# Mutating a nanobody against a lactose-specific EIIA protein

The target is the PTS system lactose-specific EIIA component from the Terrabacteria group.

Target sequence: MNREEATLLGFEIVAYAGDARSKLLEALNAAQAGEYDRAEELVAAADDCIVDAHKAQTSLLAKEAQGDDIELSVTLMHGQDHLMTTILLKDLMKHLIELYKRGS

Starting nanobody, numbered sequentially along its chain: DVQLVESGGGLVQPGGSLRLSCAASGFTIGSYPLSWFRQAPGKEREFIGAIIGDRGAAYYADSEKGRFTISRDNSKNTLYLQMNSLRPEDTAVYYCAASKGALLGDEDSIEYWGQGTLVTVSS

Predicted complex (target, then binder):
Amino acid sequence: MNREEATLLGFEIVAYAGDARSKLLEALNAAQAGEYDRAEELVAAADDCIVDAHKAQTSLLAKEAQGDDIELSVTLMHGQDHLMTTILLKDLMKHLIELYKRGS
Amino acid sequence: DVQLVESGGGLVQPGGSLRLSCAASGFTIGSYPLSWFRQAPGKEREFIGAIIGDRGAAYYADSEKGRFTISRDNSKNTLYLQMNSLRPEDTAVYYCAASKGALLGDEDSIEYWGQGTLVTVSS
């Protein structure tokens, strides 16, 4: 895997993580408006995006297991940071939505 | 059946512009990463760029930065490639591709290919 391919893979992870983050923030807006079923649907959709980001990472592991050389890319390395912060936000969503429910 | 059908290829003069379309059927394009490739005569197939995710984030190969734009219209289930400032070396068969897996730049990882549309850039 050359640098350009690794950069594209990093871009994929960032794109999926960004989609998930956008949905999670929209879910908070829905919960604030009292639309709790919609908030739960958006959290589930965000989790699907996180699964897609993880599949992209698993493809990298498969290439490494096949003995392919993998060139470093800053974008690939930063894709992990975007994914991890998005997973943290998802893990907090249950608590954040409950706070809105109690405050209504 | 999943199908990808490219159109809009043809003859264009150097410096001209061309917009290619890729109509999808059998799946919703918003749920798939989509990419464009090209193959010049006697050369290996070359990655041009991809559009990924629900927000339609676009990535371009370094060689094509600034001249080509990838977009899609989910209501028409269609992917587009806008090509500007065309050069004779852009002469190739252009393919759209779809894969739910990673490694969109690796043609061996692509699940679905279109048939291709020929673009000729010549005086």

All structures and binding outcomes here are computed predictions, with no affinity measurements behind them.

## Trial 1: Arg55Tyr

Arg55, in the binder's CDR2 loop, lies against target Gly18 and Asp19, holding the aspartate through a salt bridge and a backbone hydrogen bond. What happens when tyrosine takes its place?

Result: The mutation is predicted to be very harmful, and the starting design remains the baseline. The model cannot place the variant reliably, probably because neutral tyrosine cannot supply the charge that pairs with Asp19.

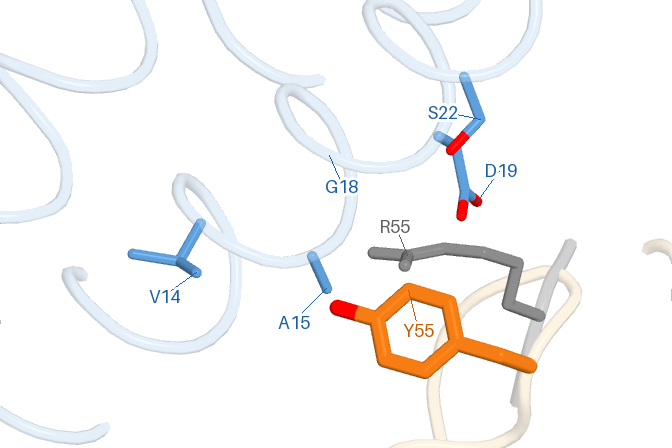
Arg55Tyr near target Gly18, Asp19 and Ser22, with the old side chain gray, the new one orange and target residues blue. Throughout, dashed lines are the polar contacts of just the one model drawn; the text counts only contacts that most of the models share.

## Trial 2: Ala58Ile, Ala102Gly and Gly105Asn

These binder residues only graze the target: Ala58 in CDR2 at Phe11, Ala102 in CDR3 at Glu12 and Ser59, and Gly105 in CDR3 at Leu8. How does the design fare with isoleucine, glycine and asparagine, respectively?

Result: It is more likely to bind, by the model, and all three mutations enter the baseline. Asn105 rests against target Glu5 and Leu8, and binder Asp62 gains contact with target Glu4, while Ile58 and Gly102 remain marginal. Asparagine may fill space that glycine leaves empty, but its share of the gain is not isolated.

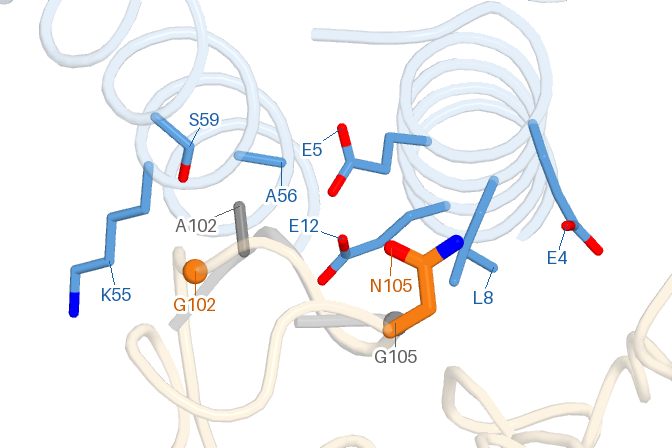
Ala102Gly and Gly105Asn, with target residues including Glu5, Leu8, Glu12 and Ser59.

## Trial 3: Lys100Gly

In this baseline, Lys100 of CDR3 forms a salt bridge with target Asp52. What follows from removing its side chain?

Result: The change is predicted to be harmful, so lysine stays. Gly100 makes no lasting contact, and binder Tyr59 loses touch with target Thr7. The missing charge pair is the likely cost, perhaps along with a looser loop.

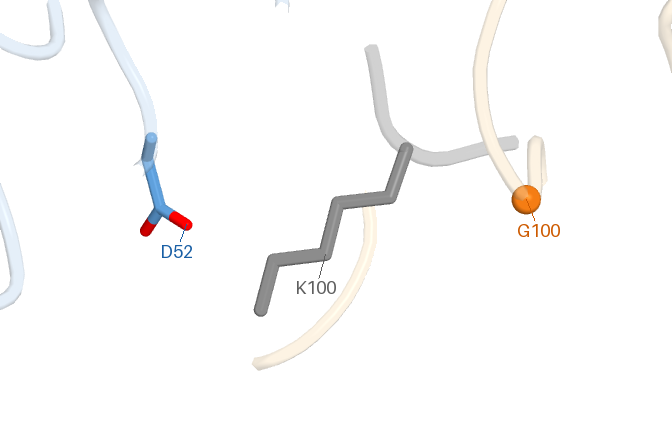
Lys100Gly beside target Asp52.

## Trial 4: Arg55Ile

Binder Arg55 still contacts target Gly18 and pairs with Asp19. How does branched, hydrophobic isoleucine compare?

Result: By the model, this variant is far less likely to bind, and it is dropped. No dependable binding arrangement emerges. Isoleucine and tyrosine differ in shape but both lack a positive charge, which strengthens the inference that the salt bridge matters.

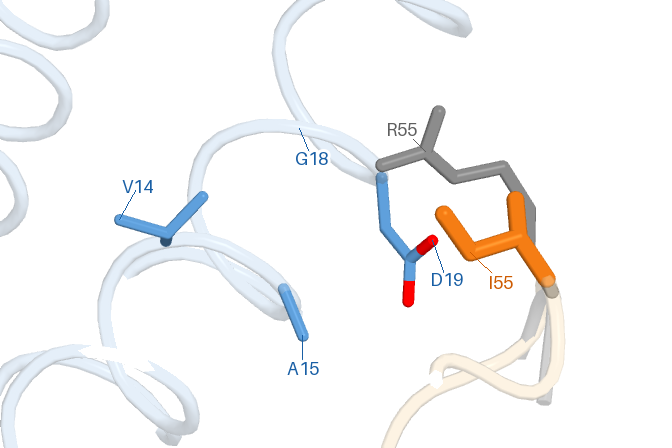
Arg55Ile with target Val14, Ala15, Gly18 and Asp19.

## Trial 5: Asp54Trp

Asp54 in CDR2 has a salt bridge to target Lys23 and a backbone hydrogen bond to target Asp19, whose negative charge sits close to its own. What is the net effect of an uncharged tryptophan?

Result: The swap is predicted to be harmful and is not kept. Trp54 retains the backbone bond, but both the repulsion and the salt bridge disappear. The attraction to Lys23 seems to outweigh the nearby like charge, although tryptophan's bulk could also count against it.

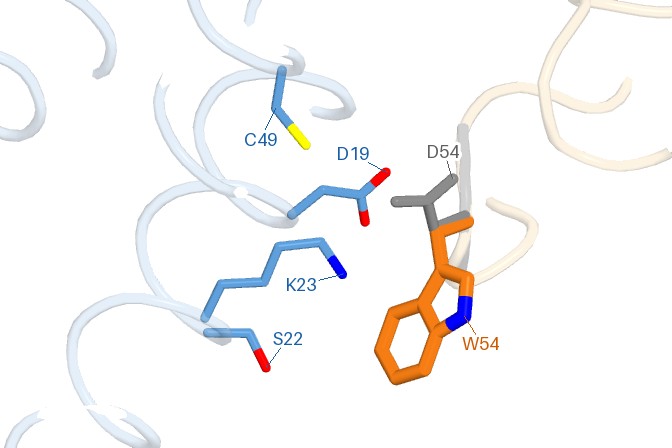
Asp54Trp with target Asp19, Ser22, Lys23 and Cys49.

## Trial 6: Gly53Ile, Arg55Ser and Ala57Val

Within CDR2, Gly53 skims target Tyr16 and Asp19, Arg55 pairs with Asp19, and Ala57 sits on target Phe11. What if the two small residues grow while the arginine shrinks to serine?

Result: Together they are predicted to be very harmful, leaving the baseline unchanged. The model finds no convincing placement. Losing Arg55 could be enough, given the single mutations there, so the effects of the other two are unknown.

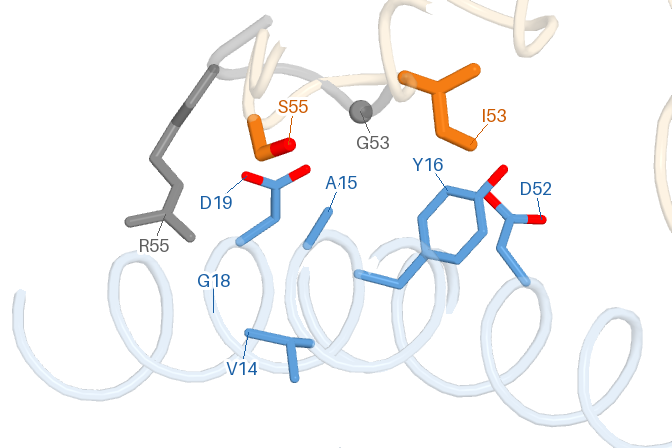
Arg55Ser and Gly53Ile, laid onto the earlier design's pose, near target Tyr16, Gly18, Asp19 and Asp52.

## Trial 7: Asp54Leu, Tyr59Asn and Asp106Leu

Binder Asp54 pairs with target Lys23, Tyr59 of CDR2 covers target Thr7, Leu8 and Phe11, and Asp106 of CDR3 has no regular partner on the target. What comes of turning both acids into leucine and the tyrosine into asparagine?

Result: Binding becomes much less likely, by the model, and the set is discarded. With no trustworthy complex to inspect, a plausible reading is that removing both a salt bridge and an aromatic cover for hydrophobic residues costs too much.

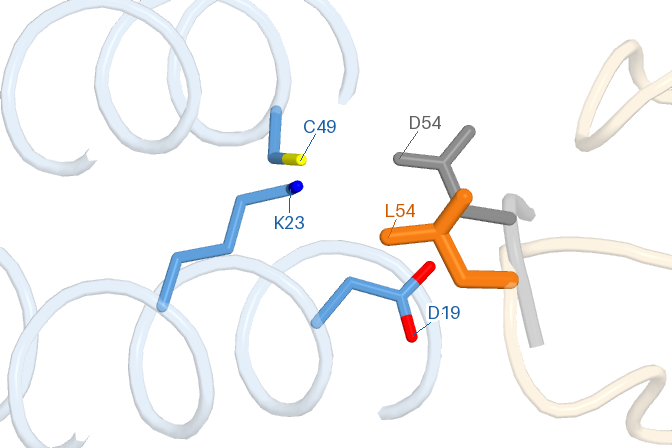
Asp54Leu with target Asp19, Lys23 and Cys49.

## Trial 8: Ile58Met, Tyr59Leu and Leu103Trp

Binder Ile58 brushes target Phe11, binder Tyr59 lies over Thr7, Leu8 and Phe11, and Leu103 of CDR3 meets target Met1 and Ser59. How do methionine, leucine and tryptophan serve in these places?

Result: The combination is predicted to be harmful, and the baseline stands. Met58 has no stable contact, Leu59 trades target Thr7 for Glu12, and Trp103 reaches target Met1, Glu5, Leu9 and Lys63. Binder Lys100 and Leu104 gain backbone hydrogen bonds to target Lys55 and Glu12, respectively. However, binder Ile52 leaves target Phe11, and Arg55 loses its backbone bond to target Asp19, though the repulsion at binder Asp54 eases. The gains along CDR3 may come at the expense of CDR2's fit.

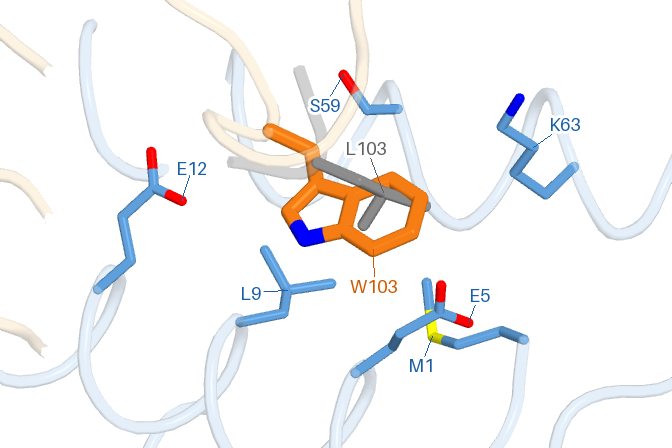
Leu103Trp among target residues including Met1, Glu5, Leu9 and Lys63.

## Trial 9: Ala57Val, Ile58Leu and Gly101Phe

Binder Ala57 rests on target Phe11, which Ile58 touches lightly, while Gly101 of CDR3 makes a backbone hydrogen bond to target Ser59. What do valine, leucine and phenylalanine do here?

Result: The variant is far less likely to bind, by the model, and is set aside. Its position on the target is uncertain. Extra bulk at 57 or 101 may crowd a close approach, but no single mutation can be blamed.

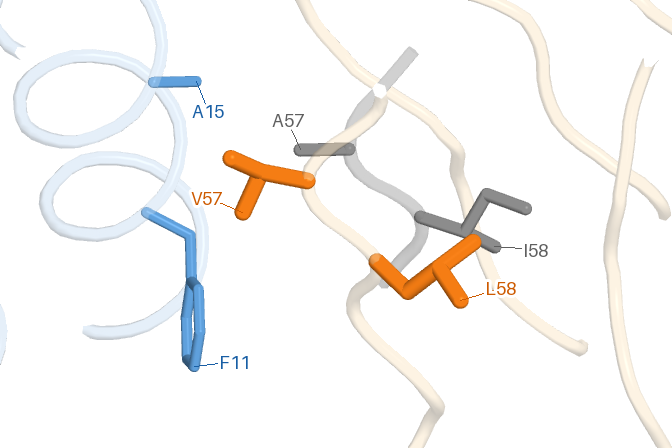
Ala57Val and Ile58Leu near target Phe11 and Ala15.

## Trial 10: Arg55His, Tyr59Arg and Leu104Asp

Binder Arg55 pairs with target Asp19, binder Tyr59 spans Thr7, Leu8 and Phe11, and Leu104 of CDR3 leans on target Leu8 and Glu12. How does redistributing charge across these positions play out?

Result: It is predicted to be very harmful, with no reliable complex, and nothing is kept. Each change has a possible cost: histidine is mostly neutral, arginine brings charge to a hydrophobic patch, and aspartate could repel Glu12.

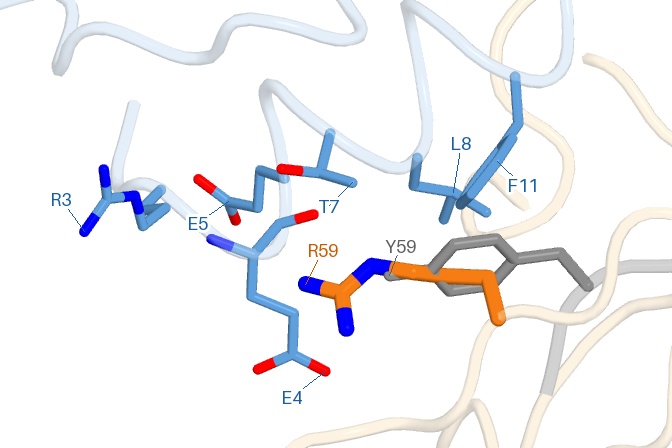
Tyr59Arg with target residues including Thr7, Leu8 and Phe11.

## Trial 11: Ile52Val

Ile52 of CDR2 nestles against Phe11, Glu12, Ala15 and Tyr16 on a target helix. What difference does valine, one carbon smaller, make?

Result: The design is less likely to bind, by the model, so isoleucine stays. Val52 loses Glu12 while keeping the other partners, and binder Tyr59 loses target Thr7. The longer branch apparently fills this site better.

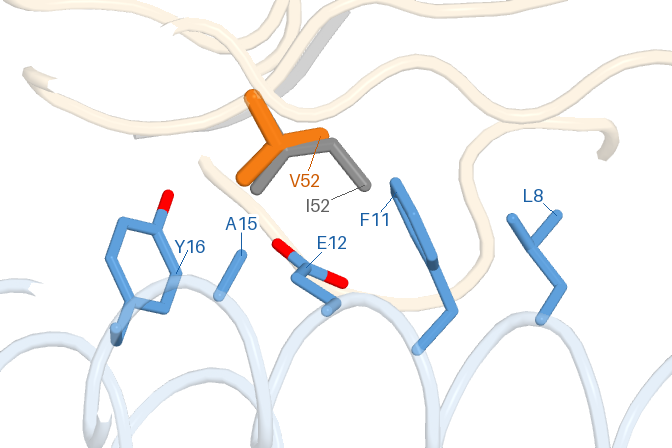
Ile52Val with target Leu8, Phe11, Glu12, Ala15 and Tyr16.

## Trial 12: Gly101Pro

Binder Gly101 bonds to target Ser59 through the backbone. What happens when flexible glycine becomes rigid proline?

Result: Proline is predicted to be helpful and joins the baseline. The Ser59 bond gives way to contacts with target Tyr16, Asp52, Lys55 and Ala56, and binder Gly102 gains a backbone hydrogen bond to target Glu12. The compact ring probably fills a gap while holding CDR3 in a suitable shape.

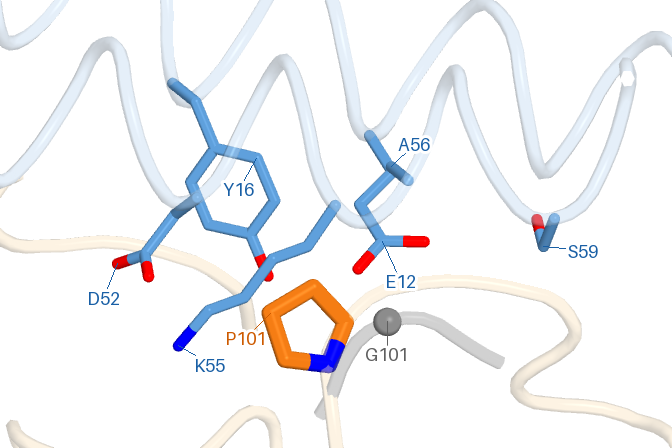
Gly101Pro with target Glu12, Tyr16, Asp52, Lys55, Ala56 and Ser59.

## Trial 13: Gly30Arg

Gly30, in the binder's CDR1, has no persistent contact with the target. Does a long, positive arginine change anything?

Result: The mutation is predicted to be harmless, with about the same outcome as the baseline, and is not adopted. Arg30 finds no steady partner either, which may explain the indifference.

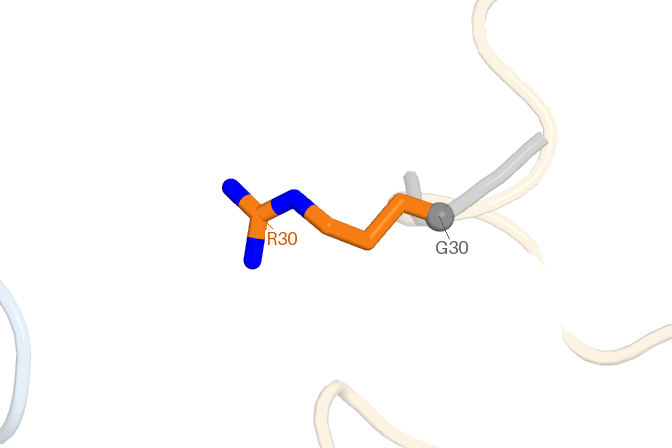
Gly30Arg, with no target residue close enough to draw.

## Trial 14: Gly30Arg, Tyr32Lys and Ile110Val

Gly30 and Tyr32 in CDR1 and Ile110 in CDR3 all lack sustained target contacts. What happens when arginine at 30 comes with lysine at 32 and valine at 110?

Result: The design is more likely to bind, by the model, and becomes the baseline. None of the new residues engages the target steadily, so contacts do not explain the gain. Since Gly30Arg alone is neutral, at least one of the other mutations seems to be needed.

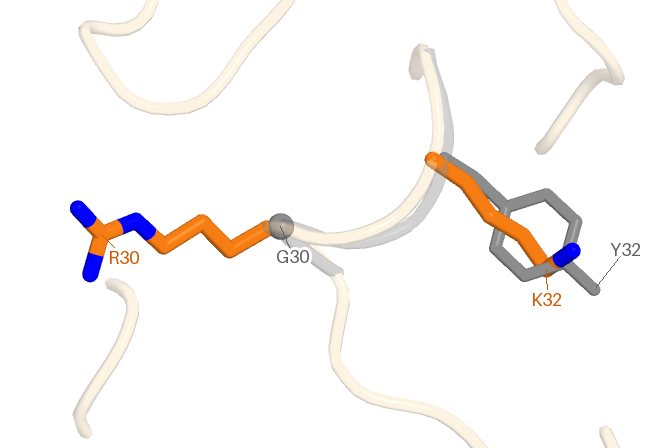
Gly30Arg and Tyr32Lys, with no target residue near enough to show.

## Trial 15: Asp54Arg, Arg55Tyr and Tyr59Leu

Binder Asp54 and Arg55 form salt bridges with target Lys23 and Asp19, respectively, and binder Tyr59 covers Thr7, Leu8 and Phe11. What if arginine moves to 54, with tyrosine at 55 and leucine at 59?

Result: This set is predicted to be very harmful and is rejected. Arg54 keeps the backbone bond to Asp19 but presses a positive charge against Lys23. Tyr55 touches Asp19 and hydrogen-bonds to target Ser22, Leu59 misses Thr7, and binder Ile52 loses target Phe11 and Tyr16. The new contacts seem poor compensation for the lost salt bridges.

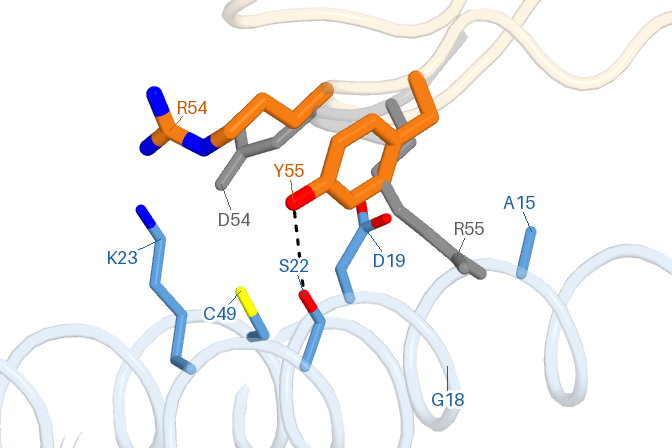
Arg55Tyr and Asp54Arg near target Asp19, Ser22 and Lys23.

## Trial 16: Pro101Tyr

Binder Pro101 sits against target Tyr16, Asp52, Lys55 and Ala56. How does tyrosine, with its larger ring and hydroxyl group, compare?

Result: By the model, binding is less likely, and proline is retained. Tyr101 keeps the same partners and even adds a hydrogen bond to Asp52, so contacts alone do not account for the decline. Proline's compactness or backbone restraint may be what matters.

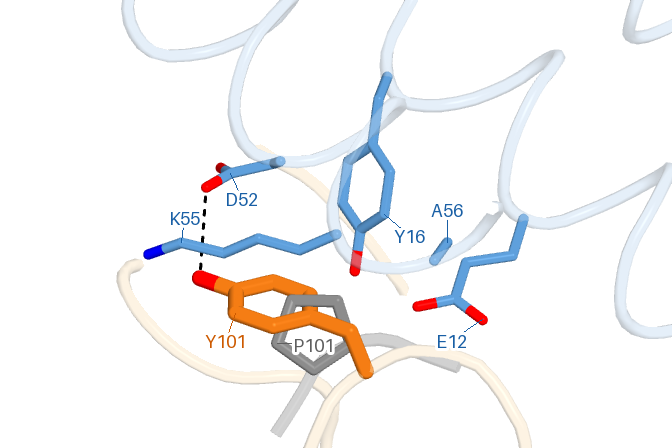
Pro101Tyr with target Glu12, Tyr16, Asp52, Lys55 and Ala56.

## Trial 17: Gly53Leu, Asp54Ser and Asn105Gln

Binder Gly53 grazes target Tyr16 and Asp19, binder Asp54 bonds with Asp19 and Lys23, and binder Asn105 now rests on target Leu8. What do leucine, serine and glutamine bring?

Result: The trio is predicted to be very harmful, and the baseline holds. Leu53 meets target Tyr16 and Asp52, and Gln105 meets target Glu5 and Leu8, but Ser54 only skims Asp19 and Lys23. Binder Arg55 loses its backbone bond to Asp19, and Pro101 loses target Ala56. Bulk at 53 may displace a loop already missing a salt bridge, though these effects cannot be separated.

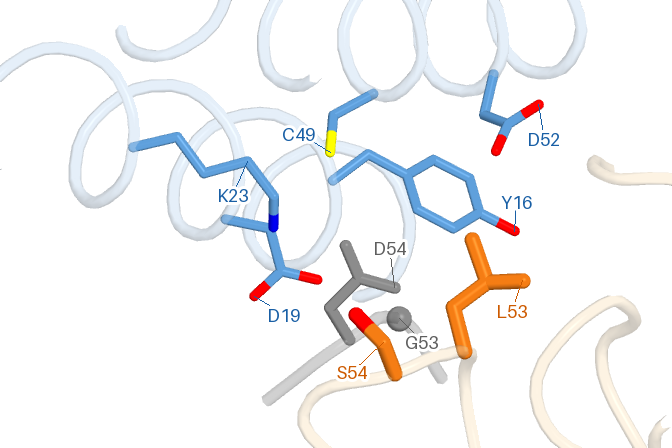
Asp54Ser and Gly53Leu near target Tyr16, Asp19, Lys23 and Asp52.

## The final design

The best design comes from trial 14 and carries Gly30Arg, Tyr32Lys, Ala58Ile, Gly101Pro, Ala102Gly, Gly105Asn and Ile110Val. By the model, it is far more likely to bind than the starting nanobody, and its interface is predicted with confidence.

Final sequence: DVQLVESGGGLVQPGGSLRLSCAASGFTIRSKPLSWFRQAPGKEREFIGAIIGDRGAIYYADSEKGRFTISRDNSKNTLYLQMNSLRPEDTAVYYCAASKPGLLNDEDSVEYWGQGTLVTVSS

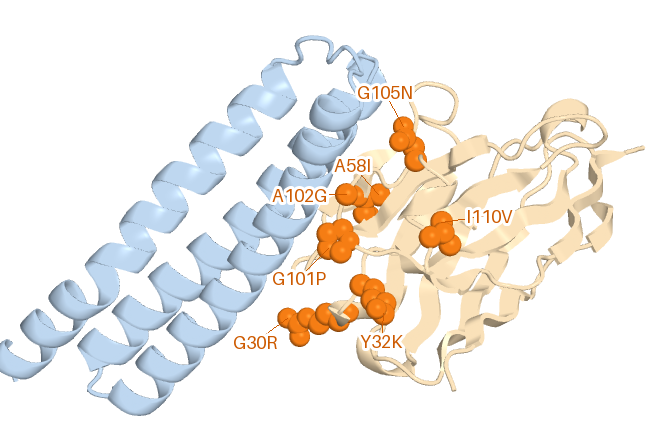
The final complex, with the target pale blue, the binder pale orange and side chains that differ from the start as orange spheres.

## What this target wants from a binder

The predictions favor complementary charges in CDR2: arginine at 55 for target Asp19 and aspartate at 54 for target Lys23. Every variant lacking Arg55 is predicted to fare far worse.

They also favor hydrophobic cover for the target helix from Thr7 to Tyr16, supplied by binder Phe47, Ile52, Ala57, Tyr59 and Leu104. Isoleucine is preferred to valine at 52. Support for the residues at 57, 59 and 104 comes only from contacts and combined mutations, and Phe47 is untested.

In CDR3, the model prefers compact, rigid proline at 101 to glycine or tyrosine. It also prefers lysine to glycine at 100, although the salt bridge to target Asp52 is not among the final contacts. The other retained mutations are supported only as groups.

The predictions argue against removing the CDR2 charges and, more tentatively, against enlarging binder Gly53 or Ala57. Added contacts alone are a poor guide, since several variants gain them with bulkier side chains and are still predicted to be less likely to bind.